# Binding a bacterial DUF3568 family protein: a minibinder review

A glutamate in a loop of this bacterial DUF3568 family protein marked the site, with the starting minibinder's arginines and a tyrosine gathered around it. All structures and binding outcomes below were computed, and none was measured.

Target sequence: MPKKTFIALALLSVLVTATGCDTSLQVGDKVMGIQSGSFFFTDGTLRTQYKGASFDKTWEACEKTLKDMKALNIVKQKKISSGTMEAVMEGENVTITVEYVERDLTMVAVRIGVSGNNFASSLVHKKVKENLMKR

Starting binder: SKAAYEKVAAAFAKRNGGKSPKEIVDWLEKNLDKDAAELVEKLLKDPKKAEALAEFLAFIAKNISDPKQRRKSLRYFVRFMSN

Predicted structure:
Amino acid sequence: MPKKTFIALALLSVLVTATGCDTSLQVGDKVMGIQSGSFFFTDGTLRTQYKGASFDKTWEACEKTLKDMKALNIVKQKKISSGTMEAVMEGENVTITVEYVERDLTMVAVRIGVSGNNFASSLVHKKVKENLMKR
Amino acid sequence: SKAAYEKVAAAFAKRNGGKSPKEIVDWLEKNLDKDAAELVEKLLKDPKKAEALAEFLAFIAKNISDPKQRRKSLRYFVRFMSN
């Protein structure tokens, strides 16, 4: 069963990446000047860096994303160059970490659930990028 | 809401051929709470979002066998599409 479960998770990740994140974002990235780097899913957390977005703009996009997705009990702890948001969706704990890397380069890490939900985290990342590209 | 679910179910049945629209409507009604059902109704006002939902249902039916995982994935997708 692990091979079938692993393949299904990999296909879901590839589908979301191929159909939703990188393909449509590549068109938008070149027009809007916002790009996402590679995605790294380690220890249940899905991470990427957003080029062309300041820490504050990325923080605002993450906050709007949780609201857009109807997350409950949003708790925010924002510092000068890093911060976390915690919330609940579908009975799972959601943690978004935002870190300043440099001017116009910000890291976002999304963890959903105890063991990590790559599909749900990829949807959050896709919405974050959509919100960064909105004016 | 039942008419909106029937539109999604018809799109799904066209793509998959194996299930009746009624079975799909019944599944949606069982698996969505009031908050999610309200979101689906708003989504179905946009034909592109209804088609995207039907495509997603076909995807999870093909690739995810655990019913609990299917329901959770559907609910996250509905949340993602609700804006």

That glutamate was the target's Glu90, met by Arg75, Tyr76 and Arg79 from the binder's helix 5. Nearby, binder Lys72 paired with target Glu92, while binder Phe56 and Ser73 touched target Phe119. Each round mutated the parent, meaning the best design so far, and was compared with it.

## The late turns of helix 5

With Phe80Asp applied in round 1, predicted binding was greatly reduced. The binder's ring had rested against Leu123, Lys126 and Lys127 of a target helix, and the variant could not be placed reliably. Despite the nearby lysines, a short, charged side chain probably could not replace that nonpolar cover.

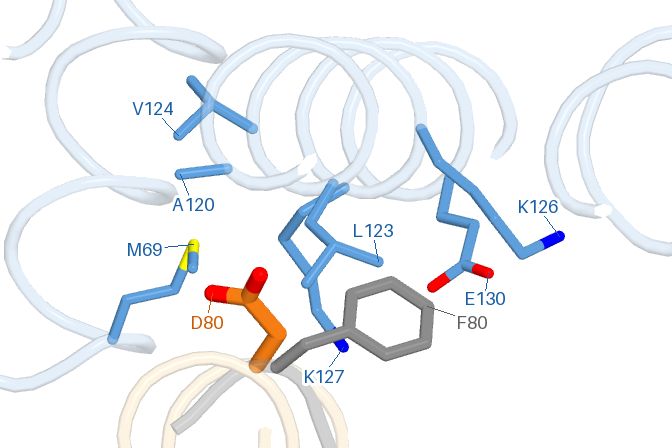
Phe80Asp overlaid on the parent's pose near target Leu123, Lys126 and Lys127, with the old side chain gray, the new one orange and target residues blue. Only one of the repeated predictions is pictured each time, with dashes for its possible hydrogen bonds; a bond that most other predictions lack is treated as absent in the text.

When the binder underwent Ala36His/Phe80Tyr in round 2, its complex was predicted to form more readily. Tyr80 kept the old ring's contacts and added a hydrogen bond to target Glu130. In helix 3, where Ala36 had made no lasting contact, His36 hydrogen-bonded to target Glu90. Binder Phe77 also gained contact with target Leu11. Either mutation could have helped, and both entered the parent.

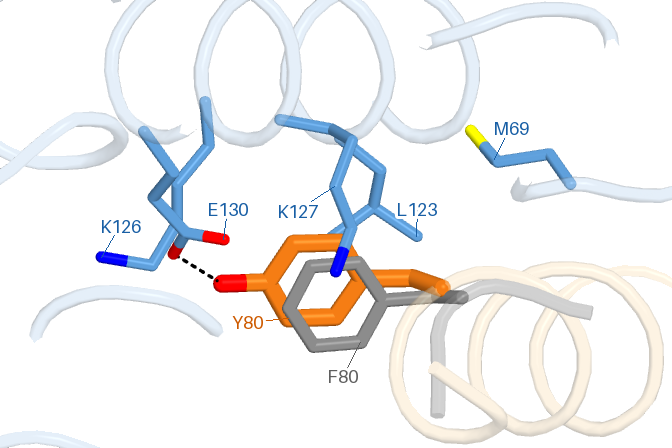
Phe80Tyr beside target Leu123, Lys126, Lys127 and Glu130.

Where Phe59Leu/Tyr76Thr/Tyr80Leu was made in round 3, modelled affinity fell steeply, and no dependable complex emerged. Phe59, in helix 4, had touched target Leu15 and Thr19. Tyr76 had lain against target Met89, Glu90 and Ala120, hydrogen-bonding to Glu92 and the Met89 backbone. Losing these rings together, Tyr80 included, probably removed too much surface, though the blame could not be divided.

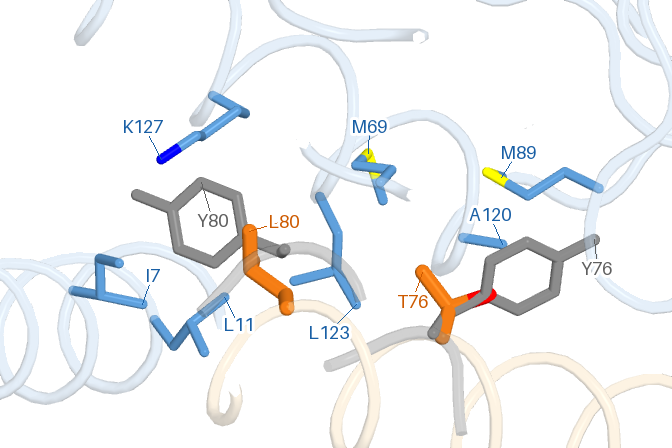
Tyr80Leu and Tyr76Thr near target Met89, Ala120, Leu123 and Lys127.

With Tyr80Glu applied in round 4, binding was expected to be far weaker. The model found no trustworthy arrangement. As with aspartate, an acid presumably covered target Leu123 poorly, and it may have repelled Glu130, the tyrosine's hydrogen-bond partner.

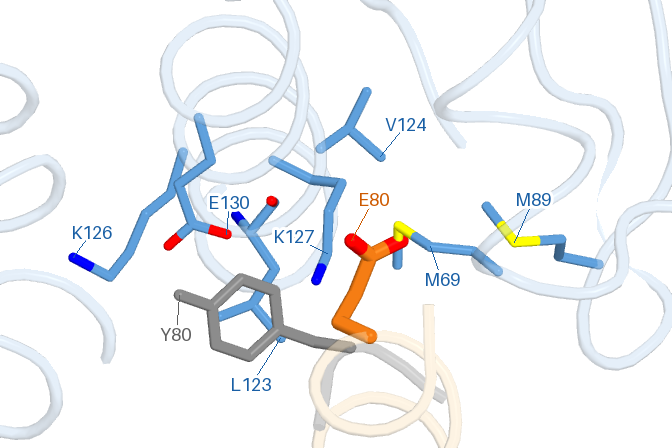
Tyr80Glu overlaid on the parent's pose near target Leu123, Lys127 and Glu130.

## The early turns of helix 5

Given Ser73Asn in round 5, the complex was predicted to form about as readily. Both small polar side chains touched target Phe119, so the swap apparently changed little. The parent kept serine.

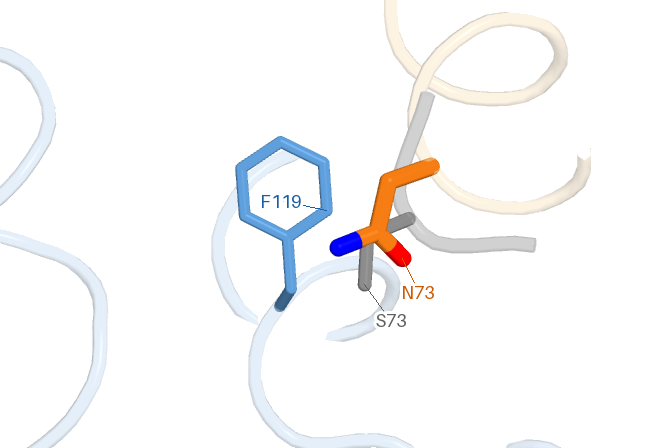
Ser73Asn next to target Phe119.

Where Lys72Leu was made in round 6, computed affinity dropped sharply. Leucine touched target Glu92 and Asn117 but could not form the lysine's salt bridge. The binder shifted, gaining some nonpolar contacts while its Tyr76 lost the hydrogen bond to Glu92 and its Arg79 lost that to the target's Met69 backbone. The cost may have come from this wider rearrangement.

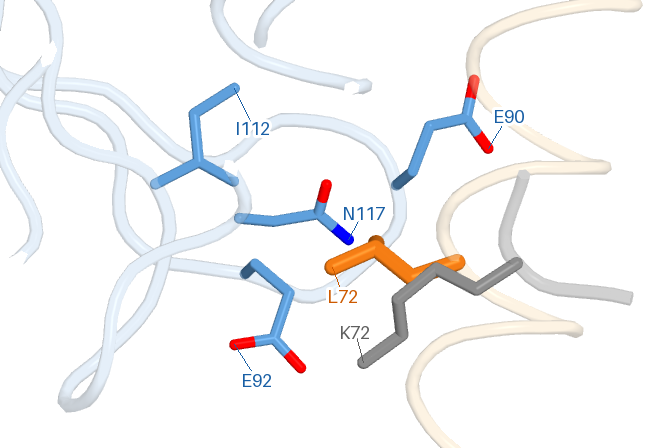
Lys72Leu among target Glu90, Glu92, Ile112 and Asn117.

## Around the target's Lys70 loop

With Leu39Met applied in round 7, predicted binding was enhanced. This helix 3 position touched target Lys70 before and after, while binder Phe56 and Phe59 lost contact with target Leu15. Flexible methionine may have fitted the lysine's hydrocarbon stem better, but the contacts did not explain the gain. Met39 was carried forward.

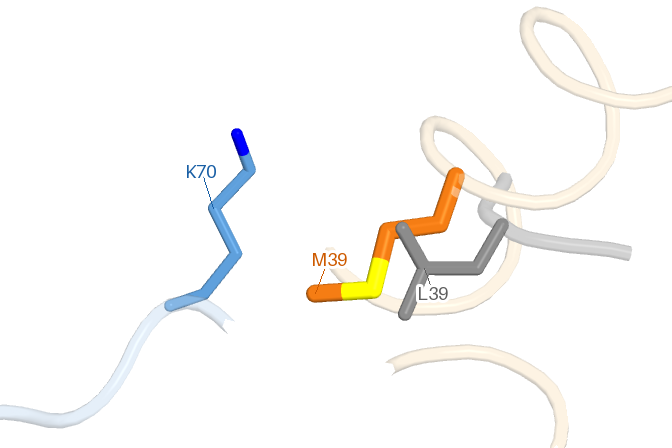
Leu39Met against target Lys70.

After Asn63Gln/Ser82Met in round 8, the complex was expected to form less readily. Position 63, in helix 4, stayed clear of the target. Near the end of helix 5, Ser82 had grazed target Asp68, and methionine merely brushed Asp68 and Lys70. The binder shifted, possibly to accommodate the added bulk, but neither mutation was tested alone.

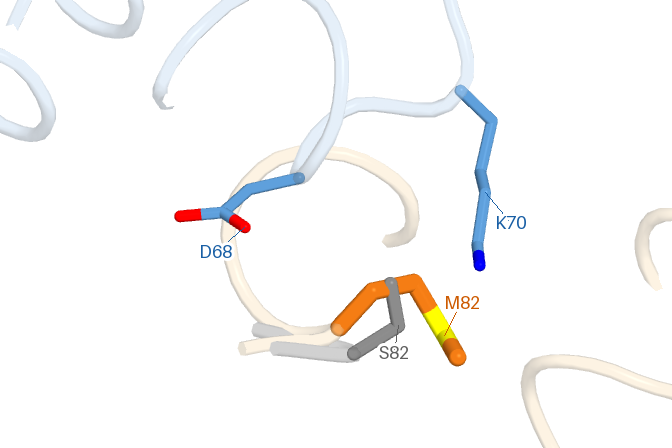
Ser82Met near target Asp68 and Lys70.

Where Asn63Val/Arg75His/Arg79Tyr was made in round 9, predicted affinity plunged, leaving no credible binding geometry. Both arginines had formed salt bridges with target Glu90, and Arg79 had also hydrogen-bonded to the backbone of target Met69 and Lys70. Losing their charge and reach seemed a likelier cause than changing the non-contacting position 63.

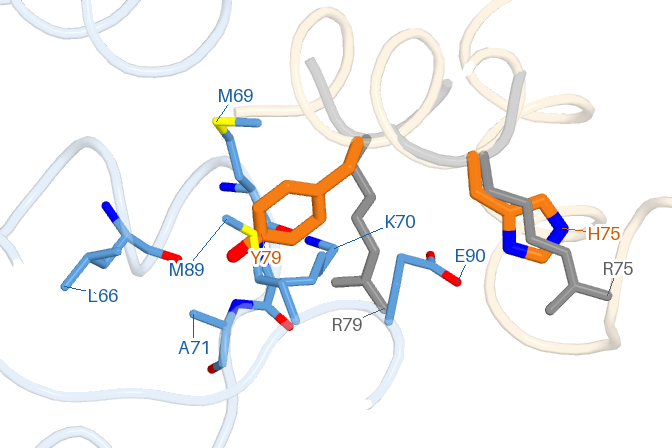
Arg79Tyr and Arg75His overlaid on the parent's pose near target Met69, Lys70 and Glu90.

With Arg79Leu applied in round 10, modelled binding was reduced. Leucine still touched target Met69, Lys70, Met89 and Glu90, but the salt bridge and backbone hydrogen bonds were gone, and binder Met39 left Lys70. Filling the space was apparently no substitute for arginine's polar tip.

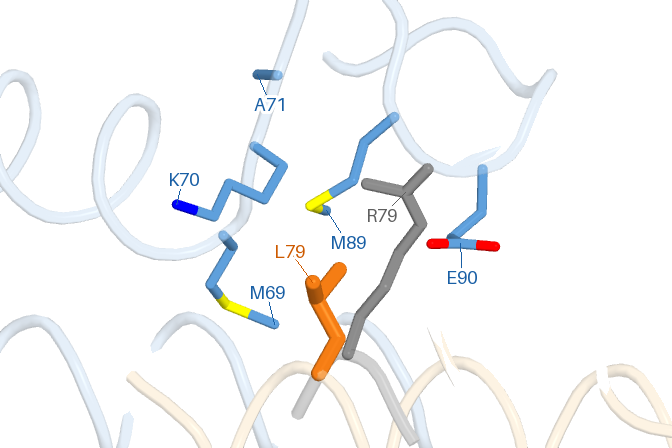
Arg79Leu among target Met69, Lys70, Met89 and Glu90.

## The nonpolar patch near target Phe119

When the binder underwent Phe56Leu/Asn63Gly in round 11, its complex was predicted to form less readily. In helix 4, Phe56 had touched target Leu12 and Phe119, whereas leucine met only Leu15. Position 63 still made no lasting contact. The lost ring could explain the decline, as could glycine loosening the helix.

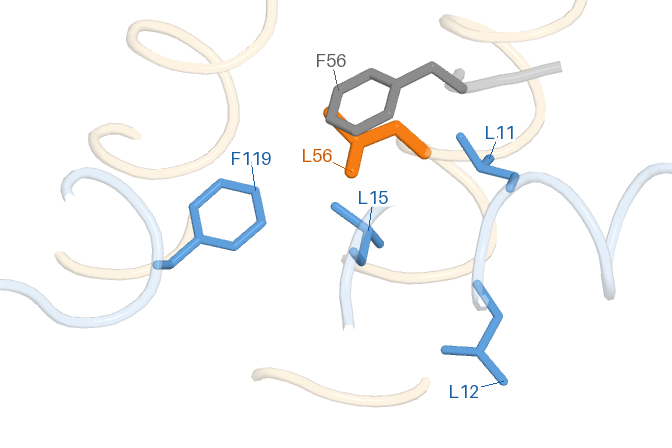
Phe56Leu near target Leu11, Leu12, Leu15 and Phe119.

Where Asn16Gly/Gly18Glu/Ser73Asn was made in round 12, computed affinity climbed. Binder loop positions 16 and 18 had no steady hold on the target before or after, and position 73 still touched target Phe119. Ser73Asn alone had been neutral in an earlier parent, so the loop changes may have helped indirectly, but the contacts offered no explanation. All three joined the parent.

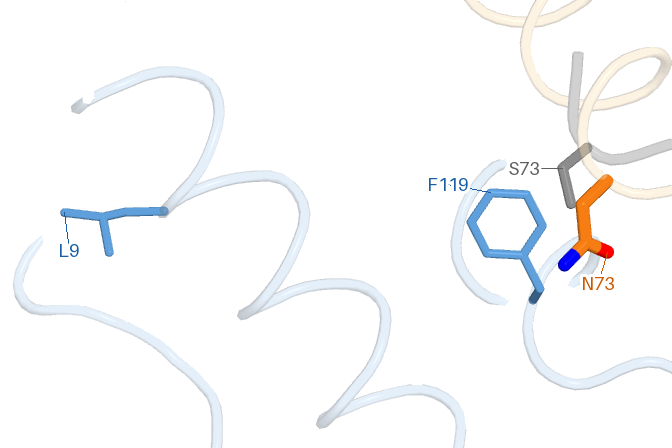
Ser73Asn with target Leu9 and Phe119.

With Asn73Ser/Phe77His applied in round 13, binding was expected to weaken. Serine kept the contact with target Phe119. Further along helix 5, Phe77 had touched target Leu11, while histidine met Leu123 instead. Binder Asn83 also lost its hydrogen bond to the target's Asp68 backbone. A more polar ring plausibly suited these leucines less well, although the reversion may have contributed.

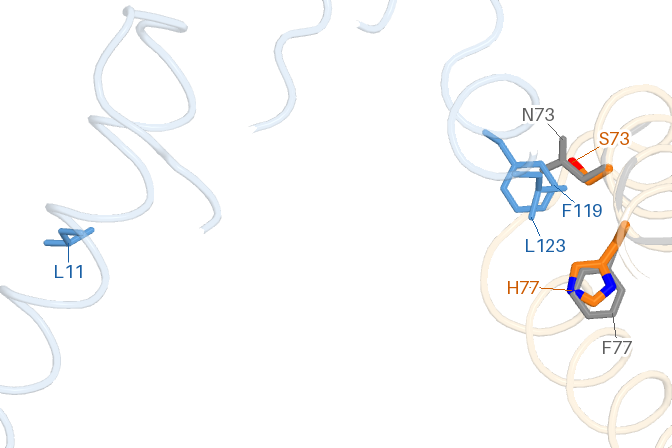
Phe77His and Asn73Ser near target Leu11, Phe119 and Leu123.

## Facing target Glu90 and Glu92

Given Arg79Leu in round 14, now in the updated parent, the complex was predicted to form far less readily. Leucine again lacked the salt bridge and hydrogen bonds, and this time touched only target Lys70 and Glu90. Binder Arg75 also lost its packing against Glu90. This broader loss might explain the heavier penalty than in round 10.

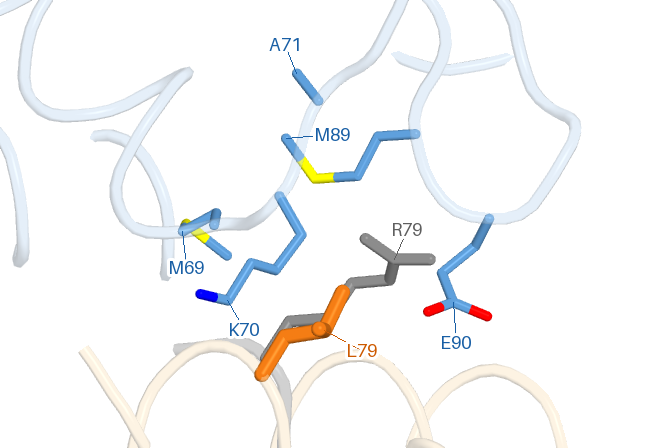
Arg79Leu in the updated parent, near target Met69, Lys70, Met89 and Glu90.

Where Lys72Leu was made in round 15, modelled affinity was roughly preserved. Leucine gave up the salt bridge to target Glu92 and touched Glu90, and binder Asn83 lost its hydrogen bond to the target's Asp68 backbone. Unlike in round 6, the binder stayed in place, suggesting that the lysine's value depended on the rest of the design. The parent kept Lys72.

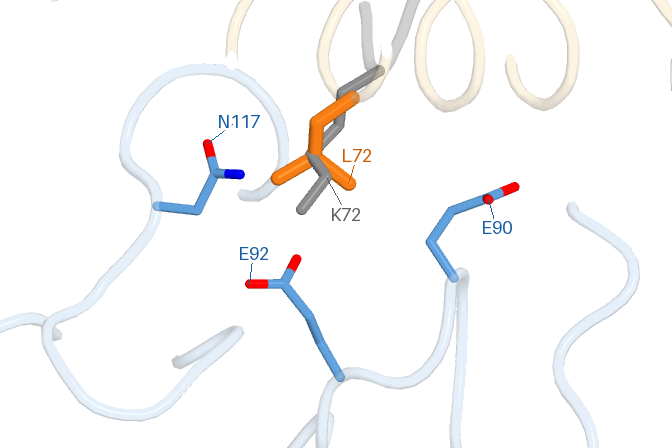
Lys72Leu near target Glu90, Glu92 and Asn117.

With Glu51Leu/Lys72Gly/Tyr80His applied in round 16, predicted binding was greatly reduced, and the complex could not be modelled with confidence. Glu51, in helix 4, had made no lasting contact. Glycine removed the salt bridge to target Glu92 and may have destabilized helix 5, while histidine offered target Leu123 a smaller, more polar ring. These effects could not be separated.

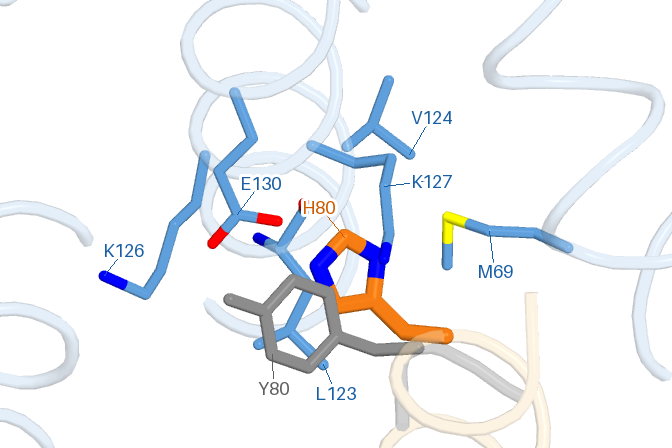
Tyr80His overlaid on the parent's pose near target Leu123, Lys126, Lys127 and Glu130.

After Ile64Tyr/Arg79Leu in round 17, the complex was expected to form less readily. Binder loop position 64, previously out of contact, grazed target Phe119, while Leu79 again touched only target Lys70 and Glu90. The binder shifted, its Asn73 hydrogen-bonding to target Asn117 and its Phe77 meeting target Leu123. Tyr64 may thus have softened the penalty seen in round 14, without cancelling it.

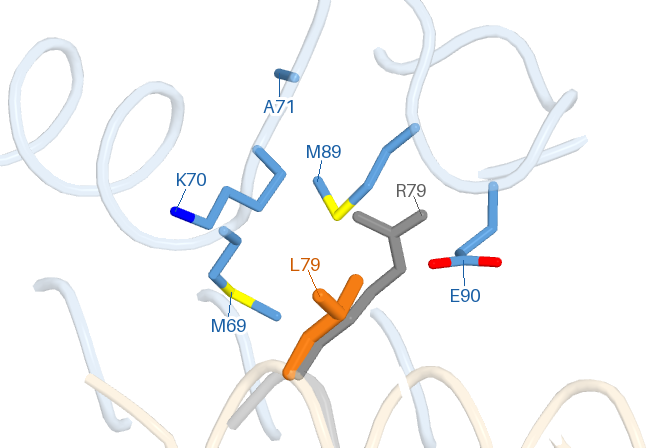
Arg79Leu near target Lys70, Met89 and Glu90.

## The whole interface

The best design came from round 12 and carried Asn16Gly/Gly18Glu/Ala36His/Leu39Met/Ser73Asn/Phe80Tyr. It was predicted to bind far better than the start, with a confidently modelled interface.

Final binder: SKAAYEKVAAAFAKRGGEKSPKEIVDWLEKNLDKDHAEMVEKLLKDPKKAEALAEFLAFIAKNISDPKQRRKNLRYFVRYMSN

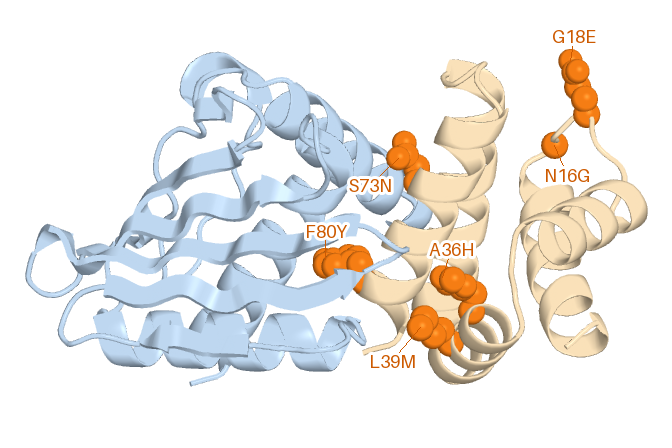
The final complex, with the target pale blue, the binder pale orange and side chains that differ from the start as orange spheres.

The predictions favored an interface carried by helix 5. The clearest preference was for arginine at binder position 79, pairing with target Glu90 and hydrogen-bonding to the Met69 and Lys70 backbone. Position 80 favored an aromatic ring over target Leu123, Lys126 and Lys127, with tyrosine also reaching Glu130.

Binder Arg75 and His36 at target Glu90, Tyr76 at target Met89 and Glu92, and Phe56, Phe59 and Phe77 on the target's Leu11, Leu15 and Phe119 patch looked worth keeping, though each was changed only alongside other mutations. Methionine was preferred to leucine at position 39. Lysine was the safer choice at 72, and 73 accepted serine or asparagine.

Above all, the predictions argued against acids at position 80 and leucine at 79, and more tentatively against making the interface's aromatic side chains smaller or more polar.